# Designing a minibinder for a probable chorismate pyruvate-lyase

The site on this probable chorismate pyruvate-lyase from Pseudomonas putida poses a problem of mixed chemistry. Aromatic and aliphatic side chains lie beside arginines and serines, and any polar group that a binder shields from water needs a new partner. The candidate is a 71-residue minibinder. Nothing here is measured: all structures and effects come from structure prediction.

Target sequence: MSYESPQAAAVAWLPYSQLATDIDQPTLDWLFDEGSLTRRLTRLSIDHFSVTPLFEGWQPLRDDECQALGIAAGAEGWVREVYLRGHGQPWVFARSVASRSALERGGLDLETLGSRSLGELLFCDQAFIRHPLEVCTYPQAWLPSEAAHAALWGRRSRFERNGLDLLVAEVFLPALWQAAKEENR

Starting binder: MRKRSSREEREEEELFERFLERLEEAFEEFSDSEEAREQFRRLERQLRRFYKDGFSLEEIIAVALIFLAQF

Computed backbone of the complex, before any changes:
Amino acid sequence: MSYESPQAAAVAWLPYSQLATDIDQPTLDWLFDEGSLTRRLTRLSIDHFSVTPLFEGWQPLRDDECQALGIAAGAEGWVREVYLRGHGQPWVFARSVASRSALERGGLDLETLGSRSLGELLFCDQAFIRHPLEVCTYPQAWLPSEAAHAALWGRRSRFERNGLDLLVAEVFLPALWQAAKEENR
Amino acid sequence: MRKRSSREEREEEELFERFLERLEEAFEEFSDSEEAREQFRRLERQLRRFYKDGFSLEEIIAVALIFLAQF
């Protein structure tokens, strides 16, 4: 088991209704787009989209993640961090987490796993319940050192199905905003 | 992670292999793009590494679900 020191910072994750009114519409359109980010980036990059894994492993989750998932502070979870790239440039830093306790609550009955049961869980058309998107100014200390910038927008979605609880956070990096601006003009 | 008897280990291995087969079928039905195939190969290698390292099936399935949620 491999741990990295948790990055701790205070942050306010806010839904749309609590945001300041001075954010421009193109930014809001990206932050609150409930469609597939991967499809959008693939389209923006004209099929030159790729994913670079940065970290995968068990860690103590951050305080804000534990609060969002409704679990005890310091709870352990599975963490995956990646860059989503367009034309080889990092456009998005993504961090996805699920707690160990939520995995147990997810209702995966391994003793009844036959091929049909697993297929129904993973590949039926029943979607996760998606909670409203929240956004923040993502703490620079939470970013990989090579992506660290002040004042980057982050967004977060909580996905729930049968007690299984995932948090997916995406941080929009400067190269993404440049690419999005060029597409619009 | 819980310790398993030898019978439980064989049953778990069978479940793990069936899970990988279903996952591969889903990737093939979802997309025939080269990017999707490459992502499946990376995911499969990681899941097999975790299985060899003694991770539970629950942990392995969670990794796969997190991976899929990012696509």

The starting design has no reliably predicted placement on the target. Each variant is built on the best design so far and compared with it, and swaps always refer to the binder.

## 1. R18E + A62I

R18E + A62I leaves predicted binding about the same. The swaps reverse a charge in the first helix and enlarge a nonpolar side chain in the third. Neither design settles convincingly on the target, so there are no contacts to interpret, and the start stays.

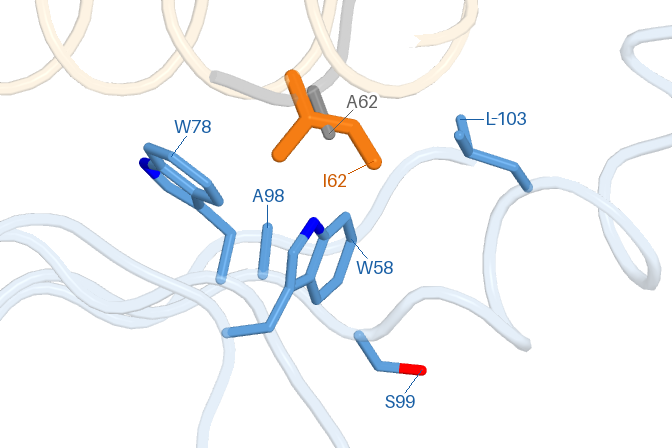
A62I near target W58, W78 and L103, with the old side chain gray, the new one orange and target residues blue. Here and below, any dashes link polar atoms that lie close in one sampled model; the description keeps to bonds found in a majority of the models.

## 2. S33N + A36Q

By the score, S33N + A36Q is level with the start. Adding amides to a loop and the second helix leaves the binder's placement uncertain, and neither swap is kept.

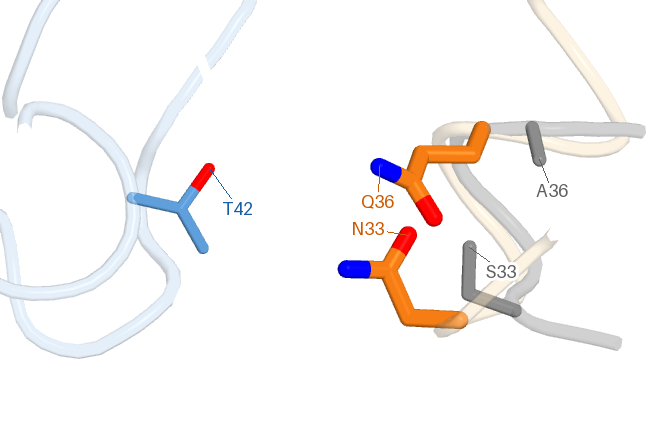
S33N + A36Q with target T42.

## 3. E14R + F19L + I66V

E14R + F19L + I66V is predicted to strengthen binding and becomes the best design so far. A defined complex appears, with binder V66 in the third helix resting against target W78, R80, S96, V97 and A98. A compact, branched side chain plausibly suits this strand surface. Binder R14 and L19, in the first helix, make no consistent target contact, though the gain cannot be assigned to valine alone.

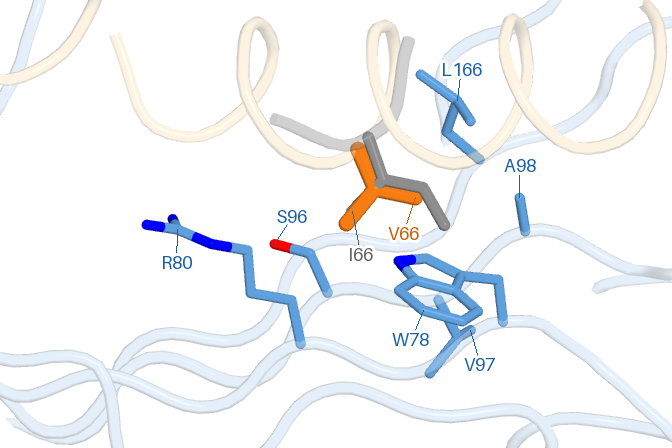
I66V among target W78, R80, S96, V97 and A98.

## 4. R42S

R42S makes no appreciable difference to the score and is not kept. The second-helix arginine only grazes target P53, and serine has no lasting partner, suggesting that this position contributes little.

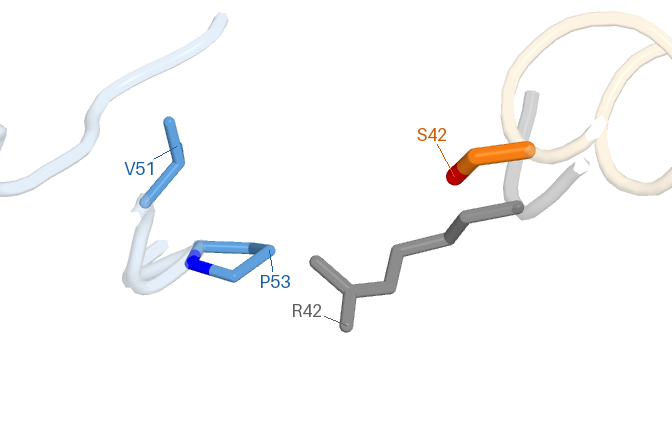
R42S beside target V51 and P53.

## 5. F30K + Q39D

F30K + Q39D is predicted to weaken binding and is dropped. Beforehand, binder F30 in the first helix brushes target R39, while binder Q39 in the second lightly meets target V51 and R80. The variant has no dependable placement. Lysine may be repelled by target R39, and aspartate may lack glutamine's reach, but the effects are not separated.

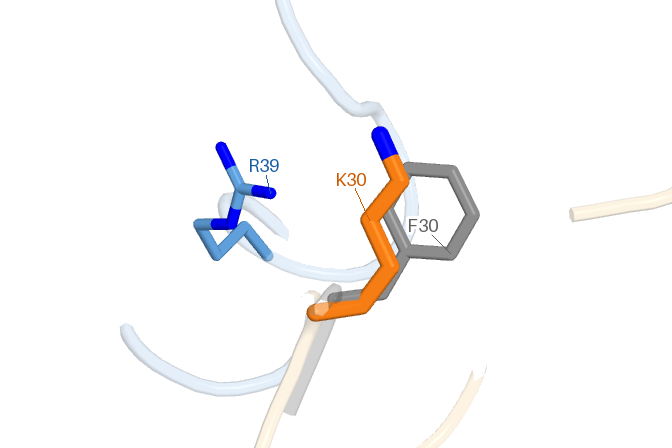
F30K near target R39, with the variant laid onto the earlier design's pose.

## 6. E59W + F67Y

The score rates E59W + F67Y inferior, so neither third-helix swap stays. Binder E59 lies against target W58 and forms a salt bridge with R100, while binder F67 leans on target R80. After the swaps, the complex is uncertain. Tryptophan cannot replace the charge pairing, a plausible cause, although tyrosine's added hydroxyl may also cost something.

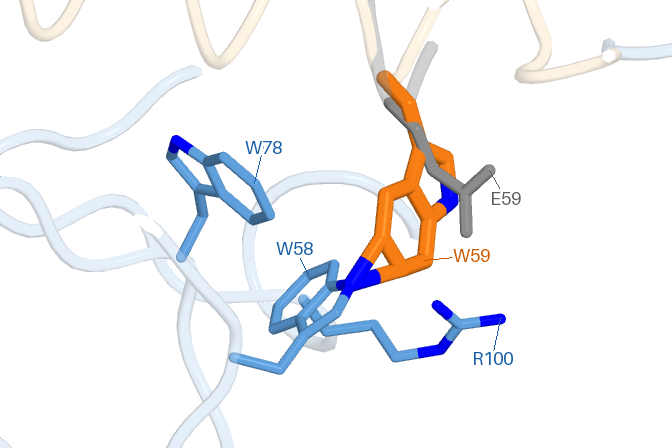
E59W with target W58, W78 and R100.

## 7. L65Y + V66Y + F71N

L65Y + V66Y + F71N is predicted to weaken binding sharply and is discarded. Originally, binder L65 touches target F128 and L166, V66 sits against the strands, and the terminal F71 has a backbone hydrogen bond to target S36. No credible arrangement survives. Adjacent tyrosines may crowd the interface, particularly where a small valine sat, but no single swap can be blamed.

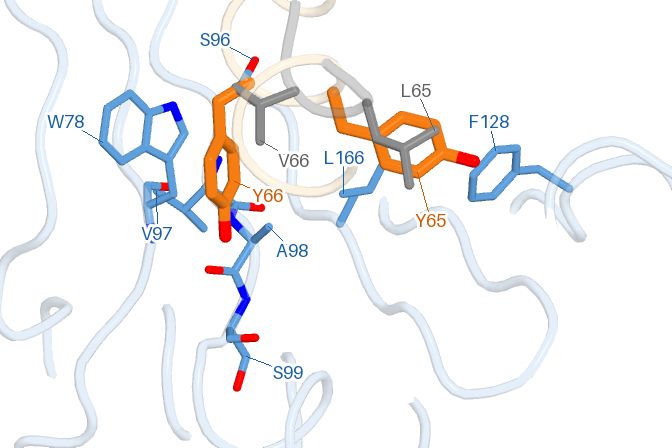
V66Y + L65Y near target W78, S96, A98, F128 and L166, with the variant laid onto the earlier design's pose.

## 8. I61L

Predicted binding is essentially unchanged by I61L, which is not adopted. In the third helix, isoleucine skims target L122, whereas leucine nestles against target L108 and L113. Binder F30 gains target F123, but binder L65 loses target F128. Either isomer seems acceptable, with one set of nonpolar contacts traded for another.

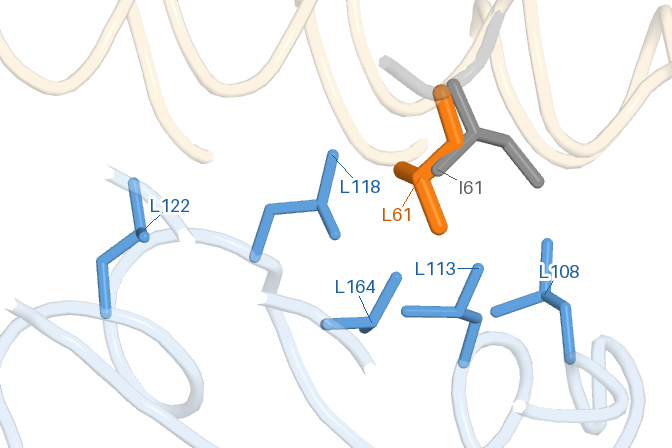
I61L among target L108, L113, L118 and L122.

## 9. Q39M + L65V

Q39M + L65V is far inferior by the score and is set aside. The predicted placement becomes unreliable, leaving no support for binder Q39's light contact with target V51 and R80, or L65's with target F128 and L166. Methionine gives up the hydrogen-bonding amide, while valine is shorter than leucine and less comfortable in a helix. Either could matter.

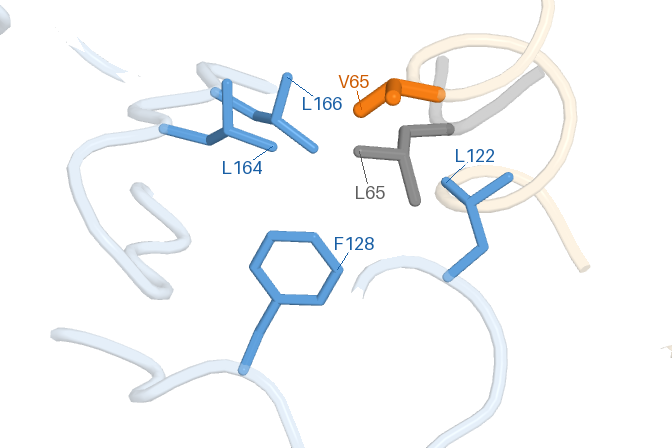
L65V with target L122, F128, L164 and L166.

## 10. R22G + A62I

R22G + A62I is predicted to strengthen binding greatly, making it the best design so far. Where binder A62 meets just target L103, isoleucine also reaches W58 and R100, apparently filling spare room. In the first helix, R22's glancing contact with target F123 gives way to glycine's with S117 and L118.

Elsewhere, binder F30, F55 and E58 gain target F123, W78 and L103 respectively, while binder Q70 loses target V82. A62I brought no gain alongside R18E in variant 1, so it may need an already defined interface, or removing R22 may be important.

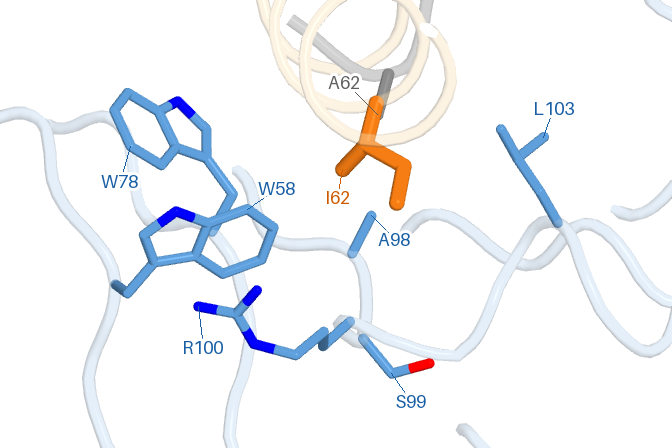
A62I among target W58, W78, R100 and L103.

## 11. G22L + E25V

G22L + E25V scores about even and is not carried forward. Binder L22 makes fuller contact than glycine, meeting target L118 and G119, while V25 loses glutamate's faint touch on target S117. Binder L19 and I61 both lose target L113, and binder L23 loses target L118. The changes may cancel, and glycine itself appears dispensable.

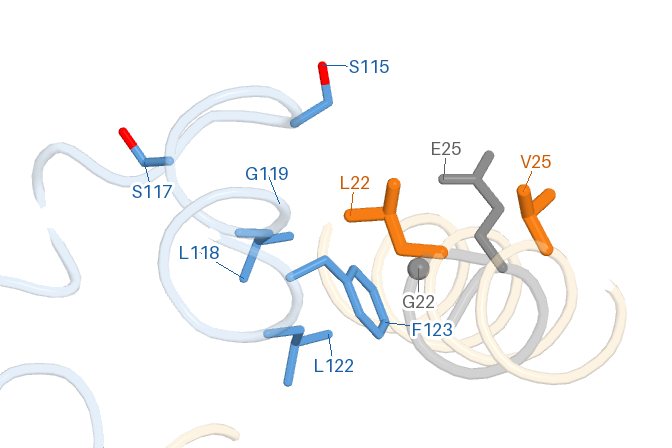
G22L + E25V beside target S117, L118 and G119.

## 12. A26Q + L57V + I61N

A large predicted weakening of binding follows A26Q + L57V + I61N, and the variant is dropped. Binder I61, by now seated among target L103, L108, L110 and L113, becomes an asparagine that only brushes L108, L110 and L118. A polar amide among leucines is the likeliest liability, though it is not tested alone.

Binder V57, like leucine before it, grazes target L110. Binder Q26 meets target G119 and F123, where alanine only skimmed S117 through G119. Binder L19, F30 and E58 lose target L113, F123 and L103 respectively.

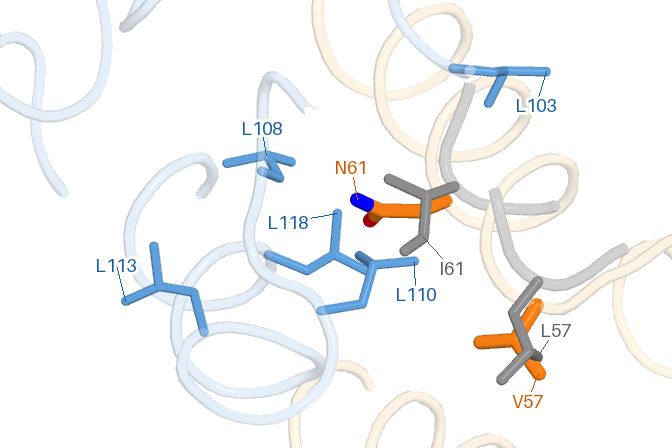
I61N + L57V among target L103, L108, L110, L113 and L118.

## 13. L19Q + F55Y

L19Q + F55Y proves inferior by the score and is not retained. Binder L19 rests on target L113 and L118, whereas glutamine touches S117 and L118 and hydrogen-bonds to the backbone of L113, R116 and L118. Those bonds may not repay the cost of shedding water. In the binder's loop, F55's contact with target W78 fades to Y55's light touch on W58 and W78. Binder L68 also loses target L122, and gains elsewhere, including binder F27 with target F123, evidently fail to compensate.

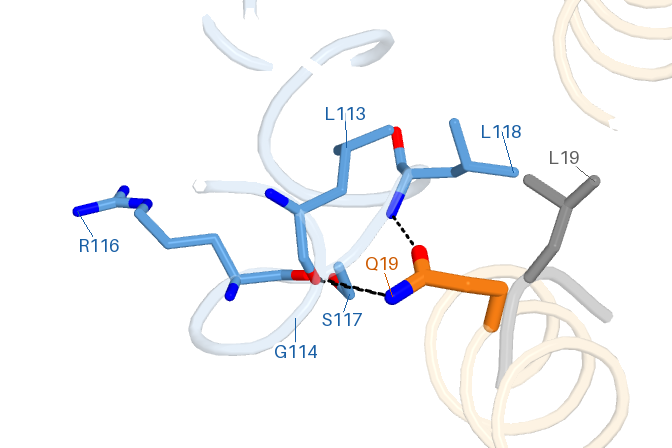
L19Q with target L113, R116, S117 and L118.

## 14. L65F + L68Y

With L65F + L68Y, predicted binding holds roughly steady, and the best design so far stands. Binder position 65 moves from target L122 and L166 to F128, R161, L164 and L166. Position 68 exchanges target L118 and L122 for F123 and F128, with a hydrogen bond to F123's backbone. First-helix contacts also shift, as binder L19 and L23 take over target F123 from F30. Rings apparently fit here, but without net benefit.

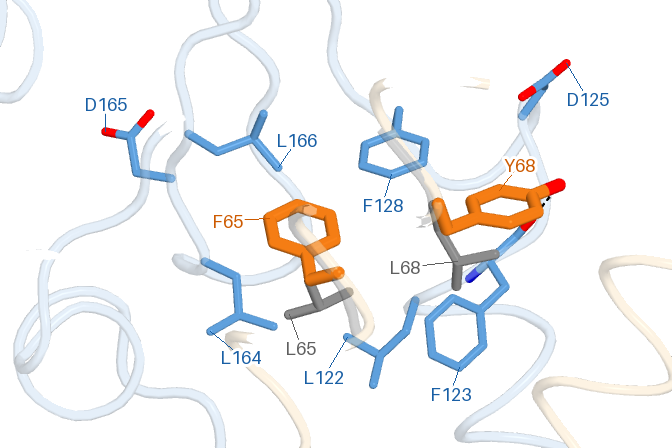
L65F + L68Y near target L122, F123, F128, L164 and L166.

## 15. F55E

F55E is superior by the score and becomes the best design so far. The loop phenylalanine lies against target W78, whereas glutamate has no persistent partner. Binder I62 gains target A102, but binder L19 and I61 lose target L113, and binder E35 loses target F49. These contacts do not explain the improvement, though glutamate may simply suit a loop open to water.

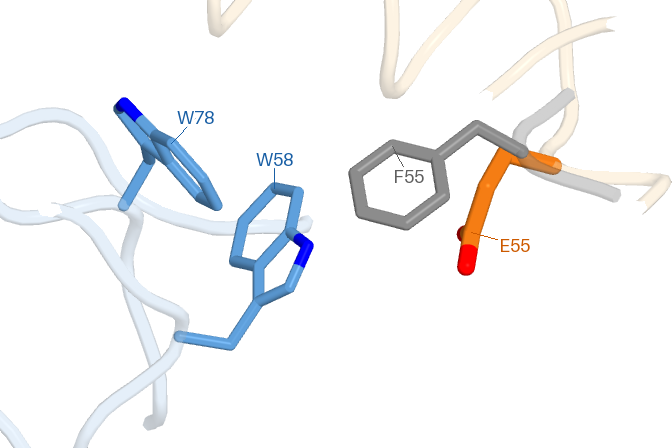
F55E near target W58 and W78.

## 16. E35N + E58F + V63L

E35N + E58F + V63L is predicted to weaken binding severely and is not kept. Beforehand, binder E35 in the second helix touches target S50 and hydrogen-bonds to V51's backbone. In the third helix, binder E58 lies along target L103 and L110, and V63 against target W78. The variant cannot be placed with confidence. Crowding by phenylalanine or leucine, or asparagine's shorter reach, could be responsible.

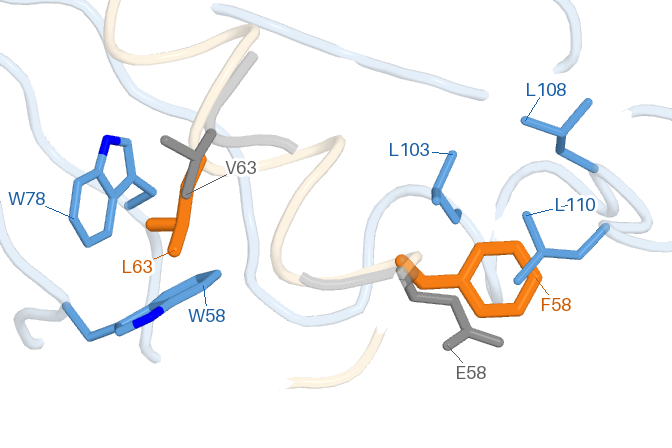
E58F + V63L near target W58, W78, L103 and L110, with the variant laid onto the earlier design's pose.

## What this target asks of a binder

The overall best is variant 15, carrying E14R + F19L + R22G + F55E + A62I + I66V. It is far superior to the start by the score, with a confidently predicted interface.

Final binder: MRKRSSREEREEERLFERLLEGLEEAFEEFSDSEEAREQFRRLERQLRRFYKDGESLEEIIIVALVFLAQF

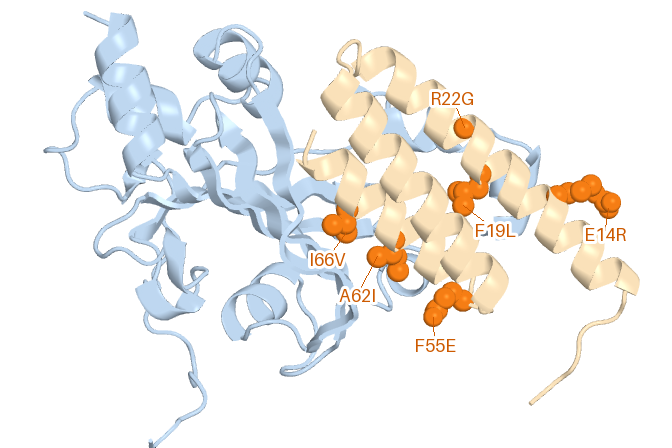
The whole final complex, with the target pale blue, the binder pale orange and side chains that differ from the start as orange spheres.

The predictions favor an interface carried by aliphatic side chains on the binder's third helix. Binder I62 meets target W58, R100 and A102, while compact valines at 63 and 66 cover target W78. Position 61 takes isoleucine or leucine against the target's leucines, and 65 takes leucine, or phenylalanine alongside Y68, near target F128. From the first helix, binder L15 and L19 cover target L113 and L118, and A26 and F30 meet target F123.

Polar side chains are favored where they have matching partners. Binder E59 pairs with target R100, Q39 and Q70 hydrogen-bond to target R80, and E35 and R18 reach the backbone of target V51 and G114 respectively. Loop position 55 does better with glutamate than phenylalanine.

The predictions argue against amides at 19 or 61, extra bulk at 58, 63 or 66, a shorter side chain at 65, and replacing Q39 or E59. Each warning comes from combined swaps and so remains tentative.